Designing a nanobody against cellulose synthase

Our target is a protein annotated as cellulose synthase, possibly a single domain of it. The site combines helical surface with neighbouring loops.

Here is the target: MVYAVATDSWGSLVPDQITEQNALTYFARRGVAAQWRTFLRAMMETLESHLDAPGREGMMRLVGARMAALMPLPACATLGELEARINDALATVDWGYVQMSLDLGNRTMVLRHVAAPLVGTHADLNGSWIGSVLEGLYAGWLGSQPGAEPSVPVRKWSPDGAALLLRYANIPG

And here is the starting nanobody: EVQLVESGGGLVQAGGSLRLSCVASGIISSLEWMAWYRQPPGNERDWVATILFEQIKYADSVKGRFTVSRDNAKNTLYLQMNSLEPEDTATYYCWDNFYDIWGQGTLVTVSS

A model of the two together, with the target as the first chain:
């Protein structure tokens, strides 16, 4: 394979950013152990043949909520403490990390999840189903905190390169 | 097609009881993650109770008076409301995680 050797003449951040993005995606896919990669793909493709997209999304949210129950968090007094405890838990399962912030104008919390594992399927080459698992995982964790309303949804908002943006808040109705 | 249908609302005197039902339709309805909300007249929608797996949580205002249960054979979530107060007057909605959908609501009016 021939690489473009134009870095000196272009000096562009765009080619470097594209190459870095491709490398991050490559490592995210290889980060899923080979023992599990084929199983997860087969499981997801089986679900694709039996459920529509909303059904798969709902099931993945339940999977995420169950993961939160299996990795319970302590009661946290601050957003920074909560972020740290969540990142401790994510590290134990090698599921990347989160950056949490408040959008005070909208009374929402924004979660920027980086380096989630990727397992694609025939119908979902980028493994976007992981986003639905994260919706359930974060909703389960946030809802478990003292005083928290346990049904407040977490929903993915948009991709941000190799990151996924999610929002917590948006009271129903 | 998937939908939620609430029923069982009506007029009841303070101190009385009422049982709401939320029937879920669909290919897969586990009733694993569902909730009850209520919207008092002229107010925002308030959380009432959530069932998630084996756990049920209630808003402080209803603890000890309301009970959530489910019947998977009928794909139905229930809200048993006892010791009703005028402040419980609201349209009651169920929410289902499986399709991320709401029912159309059932009105409960508690008279003094």
């Amino acid at each position: 394979m021939v690489y473009a050797v134009a870095t000196d003449s272009w000096g562009s951040l765009v080619p470097d950013q594209i190459t870095e993005q491709n490398a991050l995606t490559y490592f995210a896919r290889r980060g899923v152990a080979a023992q599990w990669r084929t199983f997860l793909r087969a499981m997801m493709e089986t679900l694709e043949s039996h459920l529509d997209a909303p059904g798969r999304e709902g099931m993945m949210r339940l999977v995420g909520a169950r993961m939160a129950a299996l990795m319970p968090l302590p009661a946290c007094a601050t957003l920074g403490e909560l972020e740290a405890r969540i990142n401790d838990a994510l590290a134990t399962v090698d599921w990347g990390y989160v950056q949490m912030s408040l959008d005070l104008g909208n009374r929402t919390m924004v979660l920027r999840h980086v380096a989630a594992p990727l397992v694609g399927t025939h119908a979902d080459l980028n493994g976007s189903w992981i986003g639905s698992v994260l919706e359930g995982l974060y909703a389960g964790w946030l809802g478990s905190q003292p005083g928290a309303e346990p049904s407040v949804p977490v929903r993915k908002w948009s991709p941000d390169g190799a990151a996924l943006l999610l929002r917590y808040a948006n009271i129903p109705g | 097609e998937v939908q939620l249908v609430e029923s069982g609302g009506g007029l009841v005197q303070a101190g009385g009881s009422l049982r709401l039902s939320c029937v879920a339709s669909g290919i897969i309805s586990s009733l694993e993650w569902m909730a009850w909300y209520r919207q008092p007249p002229g107010n925002e929608r308030d959380w009432v109770a959530t069932i998630l797996f084996e756990q049920i949580k209630y808003a402080d205002s209803v603890k000890g008076r309301f009970t959530v249960s489910r019947d998977n054979a009928k794909n139905t979530l229930y809200l048993q409301m006892n010791s009703l107060e005028p402040e419980d007057t609201a349209t009651y909605y169920c929410w289902d995680n499986f399709y991320d959908i709401w029912g159309q609501g059932t009105l409960v009016t508690v008279s003094s």

We number both chains sequentially, without an antibody scheme. The target's helices contribute residues from P54 to R66 and G136 to S144, and its loops include A148 to R155. Nothing here is measured: every structure and binding effect is a computational prediction. Each trial changes the best binder so far, which we call the incumbent.

Trial 1 makes S30->W, F53->L and K57->Y, and the predicted binding call is a loss. The tryptophan reaches the target's M59, but the leucine gives up contact with its L62, and the tyrosine lacks lysine's hydrogen bond to its G143 backbone. We cannot apportion the blame, and the starting design stays.

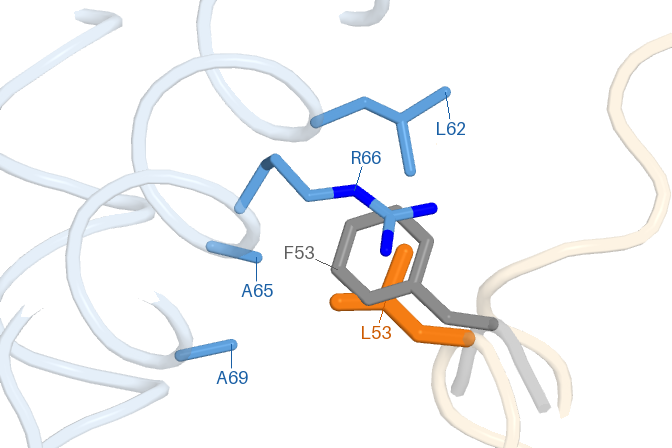
F53->L beside target L62, A65, R66 and A69, with the old side chain gray, the new one orange and target residues blue. In every panel, a dashed line is a polar contact in that particular model; the description keeps to bonds found in a majority of the models.

Trial 2 combines F53->L, N97->D and D100->Q, and the binder is improved in predicted binding. In CDR3, D97 keeps the backbone hydrogen bond to the target's R61 and adds a salt bridge to it. Q100 gives up a salt bridge with target R155 and rests against R61, while L53 still meets target A65 and R66. The new charge pair is a plausible contributor, though no change is isolated. All three enter the incumbent.

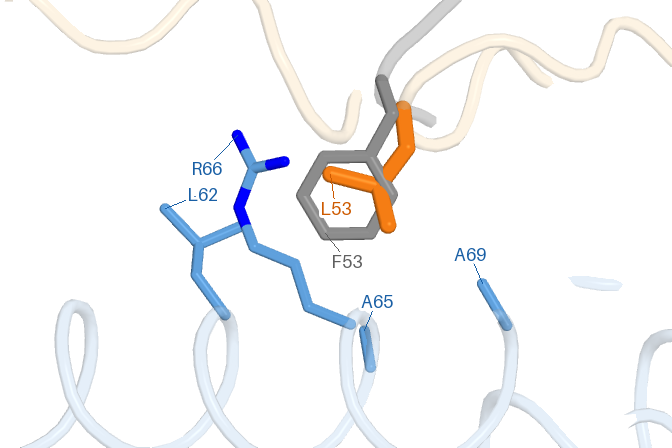
F53->L with target L62, A65, R66 and A69.

Trial 3 tests K57->L, and this variant is probably a much weaker binder. The CDR2 lysine hydrogen-bonds to the target backbone at G143, Q145 and A148. Leucine's side chain cannot do that, which may be why the variant finds no reliable placement. We keep the lysine.

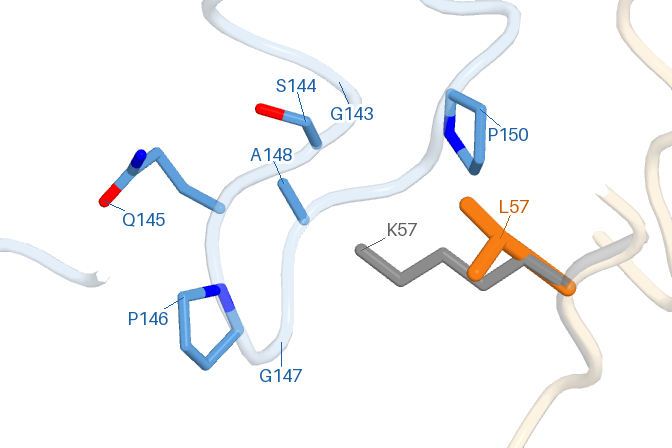
K57->L, laid onto the earlier pose, with target G143 to A148 and P150.

Trial 4 brings W33->M, T50->M and K57->H, and predicted affinity falls sharply. In the incumbent, W33 spans target R61, L62, A65, G136 and A139, T50 hydrogen-bonds to target S151, and K57 holds the backbone. With all three replaced, the binding mode becomes uncertain and the cause is ambiguous. The incumbent stands.

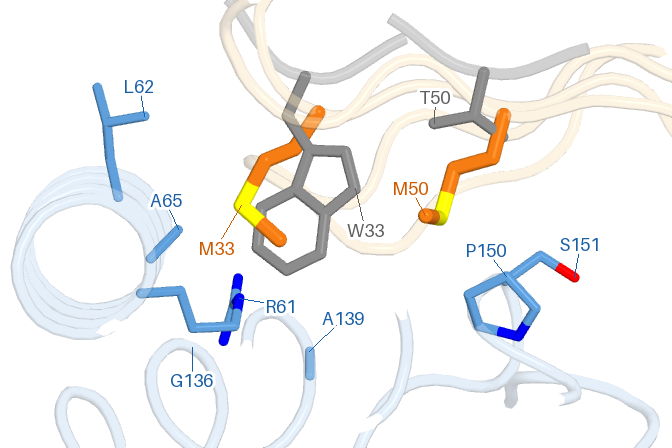
W33->M and T50->M with target R61, L62, A65, G136, A139, P150 and S151.

Trial 5 installs F98->L, and we expect a far inferior binder. This CDR3 phenylalanine lies over target G55, G58, M59 and L62. Glycines leave a helix surface open to a flat ring, and a smaller, branched leucine presumably covers it poorly. No trustworthy complex emerges, so F98 stays.

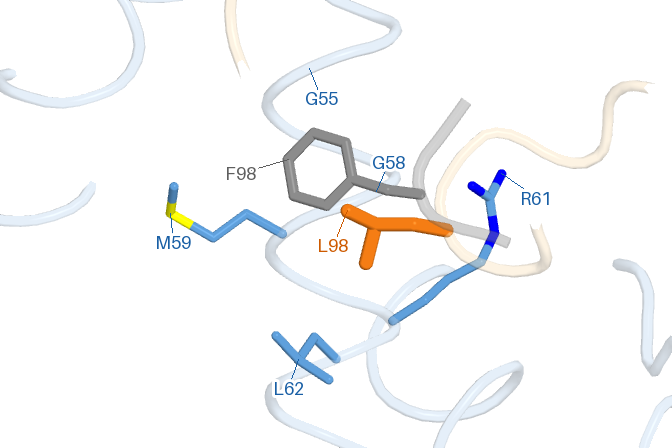
F98->L with target G55, G58, M59, R61 and L62.

Trial 6 tries K57->N, and the computed binding call is a gain. Asparagine retains the hydrogen bond to target G143 and the contact with P150, but not the bonds to Q145 and A148. Nearby, the binder's L52 now touches target A139, and its Q55 hydrogen-bonds to the target's G140 backbone, although its T50 loses the bond to target S151. Perhaps a shorter polar side chain lets CDR2 settle against the helix. N57 joins the incumbent.

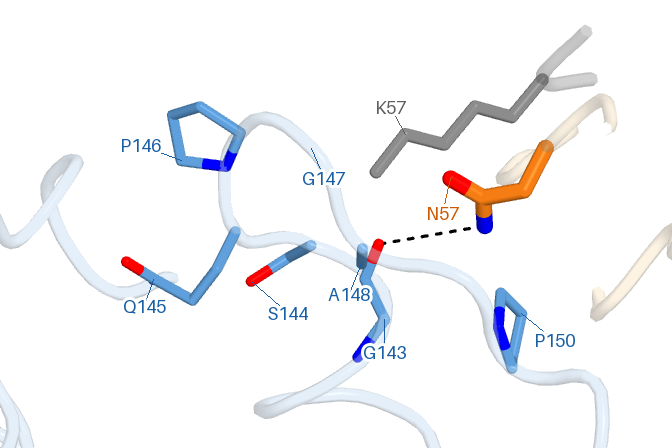
K57->N with target G143 to A148 and P150.

Trial 7 introduces L52->P, and the binder is badly impaired in predicted binding. Leucine sits against target A65 and A139, a small nonpolar patch. Proline has less reach and constrains the backbone, and either could explain why the variant cannot be placed with confidence. L52 remains.

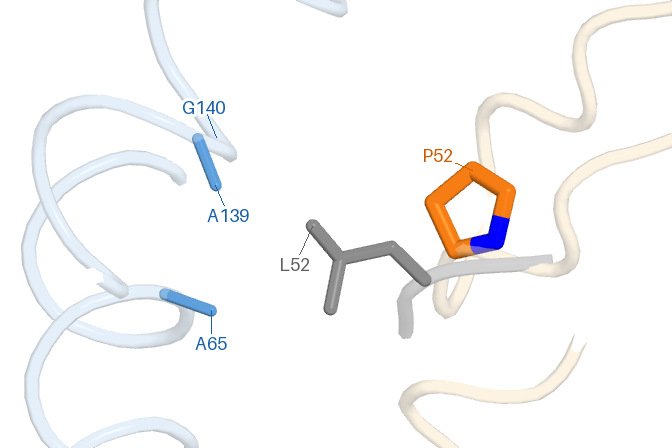
L52->P, laid onto the earlier pose, with target A65, A139 and G140.

Trial 8 makes the reversal D97->N, and this is probably a much weaker binder. The backbone hydrogen bond to target R61 survives, but the salt bridge goes. The binder shifts, and its L52 and Q55 lose their hold on target A65, A139 and G140. Because the two side chains are nearly the same shape, we can infer that the charge matters. We keep D97.

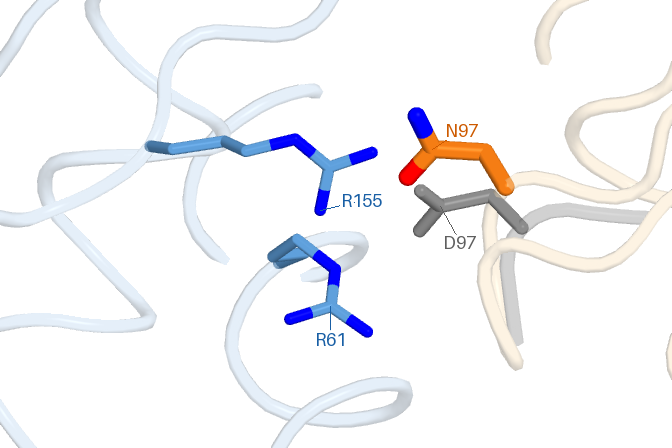
D97->N with target R61 and R155.

Trial 9 is Q55->E, and modelled affinity drops steeply. Glutamine hydrogen-bonds to the target's G140 backbone and leans on G143, whereas glutamate makes no lasting contact. The binder's L52 and N57 lose contacts too, despite new hydrogen bonds from its Y37 and T50. A backbone carbonyl needs a donor, so losing the amide is a likely explanation. Q55 stays.

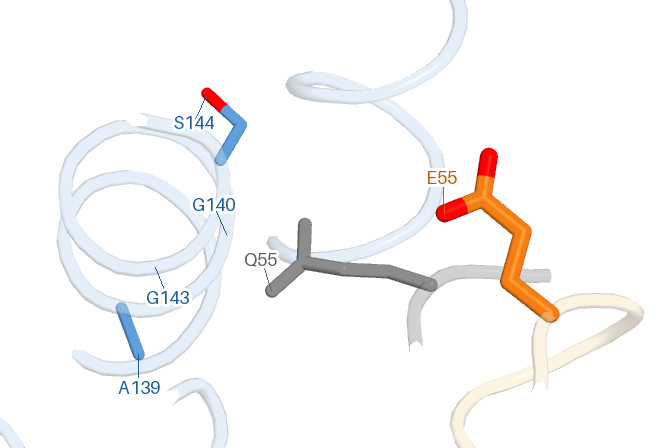
Q55->E with target A139, G140, G143 and S144.

Trial 10 installs S30->M, T50->V and F98->Q, and the result is expected to be far inferior, with no dependable binding mode. S30 and T50 contribute little direct contact in the incumbent, so suspicion falls on removing the ring from target G55 and G58, though this trial cannot prove it. We discard all three.

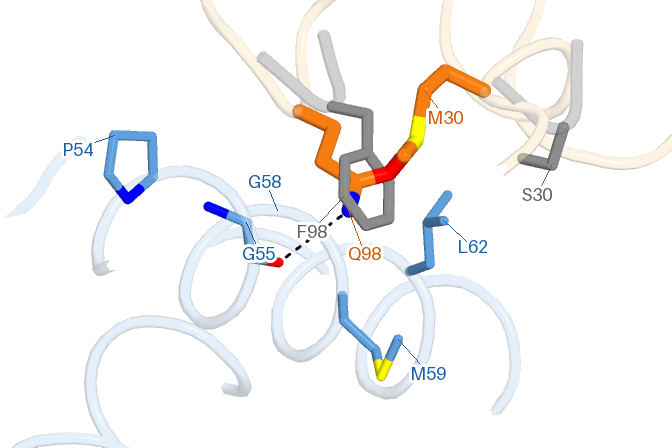
F98->Q and S30->M with target P54, G55, G58, M59 and L62.

Trial 11 makes I28->N, Q55->L and Q100->D, and the predicted call is a large loss. I28 has no persistent contact, and Q100 only grazes target R61 and R155. Leucine cannot reproduce Q55's hydrogen bond to target G140, which may contribute to the unresolved placement. The incumbent is unchanged.

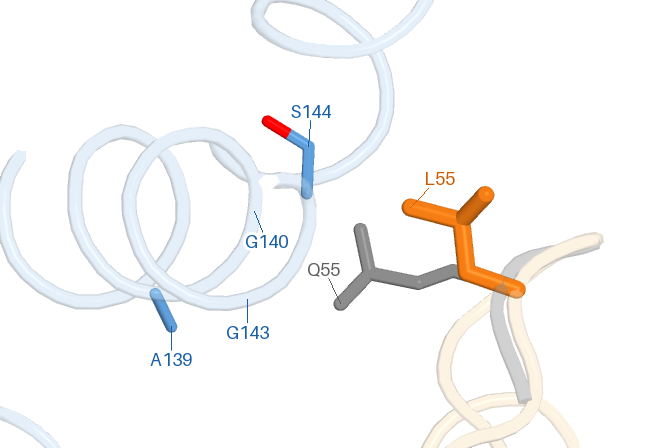
Q55->L, laid onto the earlier pose, with target A139, G140, G143 and S144.

Trial 12 carries L31->I, D97->N and Q100->G, and predicted binding is severely impaired. L31 and Q100 hardly engage the target, while D97->N again removes the charge facing its R61. That fits trial 8, although the other changes may add to the doubt over where this variant sits. None is kept.

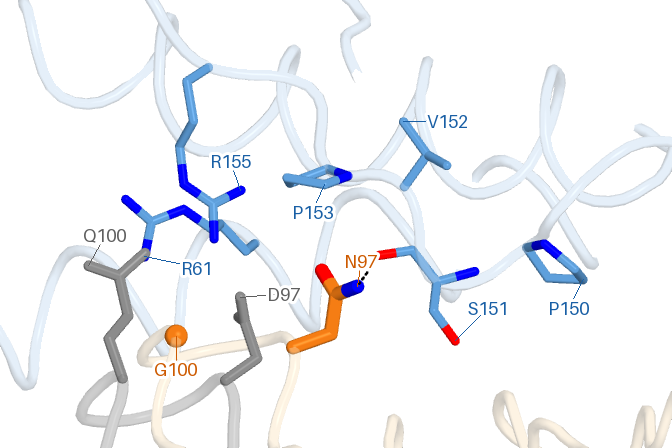
D97->N and Q100->G with target R61, P150 to P153 and R155.

Trial 13 joins E32->Q, Q55->P and F98->Y, probably making a much weaker binder. It removes the charge that pairs E32 with target R66, takes away the amide facing target G140, and adds a hydroxyl to the ring over target G55 and G58. Any of these could explain the lack of a credible complex, and the incumbent stays.

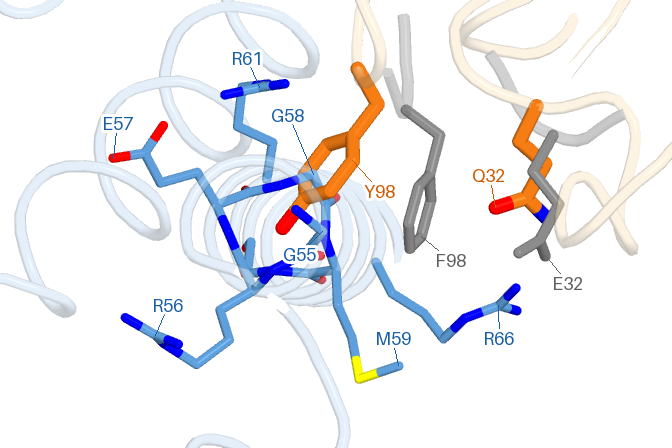
F98->Y and E32->Q, laid onto the earlier pose, with target G55 to R61 and R66.

Trial 14 modifies the binder through L52->N, and computed affinity falls a long way, leaving its position uncertain. Asparagine is close to leucine in size but polar, and the methyl groups of target A65 and A139 offer it no hydrogen bonds. Taken with proline, this suggests a need for nonpolar reach. We retain L52.

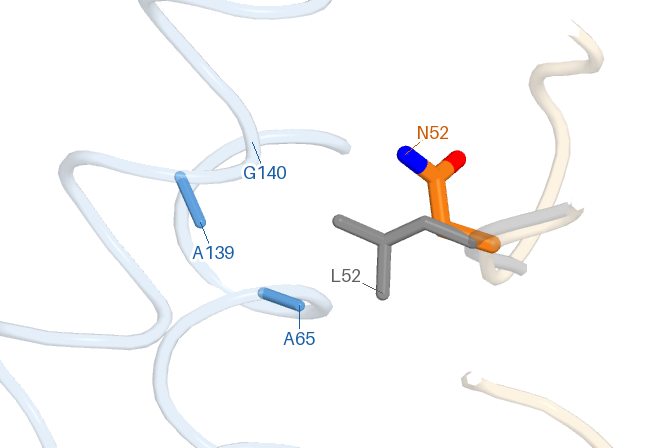
L52->N, laid onto the earlier pose, with target A65, A139 and G140.

Trial 15 installs L53->G, Q55->E and F98->W, and we predict a far inferior binder. Glycine removes the side chain resting on target A65 and R66, glutamate repeats a costly change, and tryptophan enlarges the ring over target G55 and G58. Without a reliable complex we cannot judge them separately, and none goes forward.

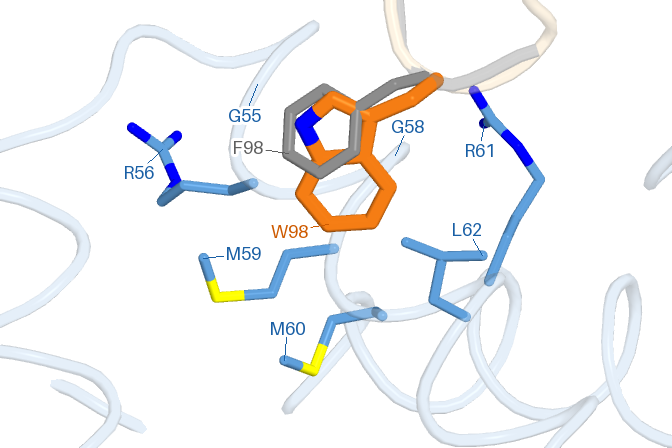
F98->W, laid onto the earlier pose, with target G55, R56 and G58 to L62.

Trial 16 makes E32->L, W33->M and D97->W, and the modelled call is a heavy loss. The acids that pair with target R66 and R61 both disappear, along with the ring spanning target L62 and A139. No convincing placement remains, the causes are entangled, and the incumbent holds.

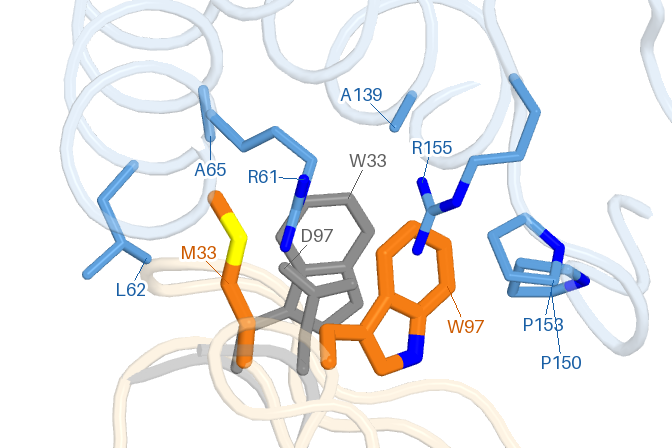
W33->M and D97->W, laid onto the earlier pose, with target R61, L62, A65, A139, P150, P153 and R155.

The best design overall comes from trial 6 and carries F53->L, K57->N, N97->D and D100->Q. It is predicted to bind far better than the start, with a confidently modelled interface.

Its sequence is: EVQLVESGGGLVQAGGSLRLSCVASGIISSLEWMAWYRQPPGNERDWVATILLEQINYADSVKGRFTVSRDNAKNTLYLQMNSLEPEDTATYYCWDDFYQIWGQGTLVTVSS

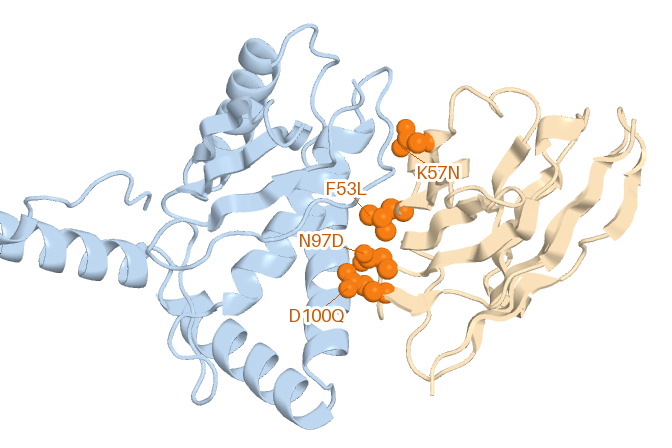
The whole final complex, target pale blue and binder pale orange, with side chains that differ from the start as orange spheres.

So what does this target want? The predictions favor an acid at binder position 97 facing target R61, phenylalanine at 98 over target G55 and G58, and leucine at 52 against target A65 and A139. Along the target backbone at G140 and G143, they favor neutral amides, the binder's Q55 and N57. Binder E32, W33 and L53 also sit in the interface, meeting target L62 or R66, but we never change them alone.

The predictions argue against neutralizing 97, shrinking the ring at 98 to leucine, putting proline or asparagine at 52, placing an acid at 55, or making 57 nonpolar.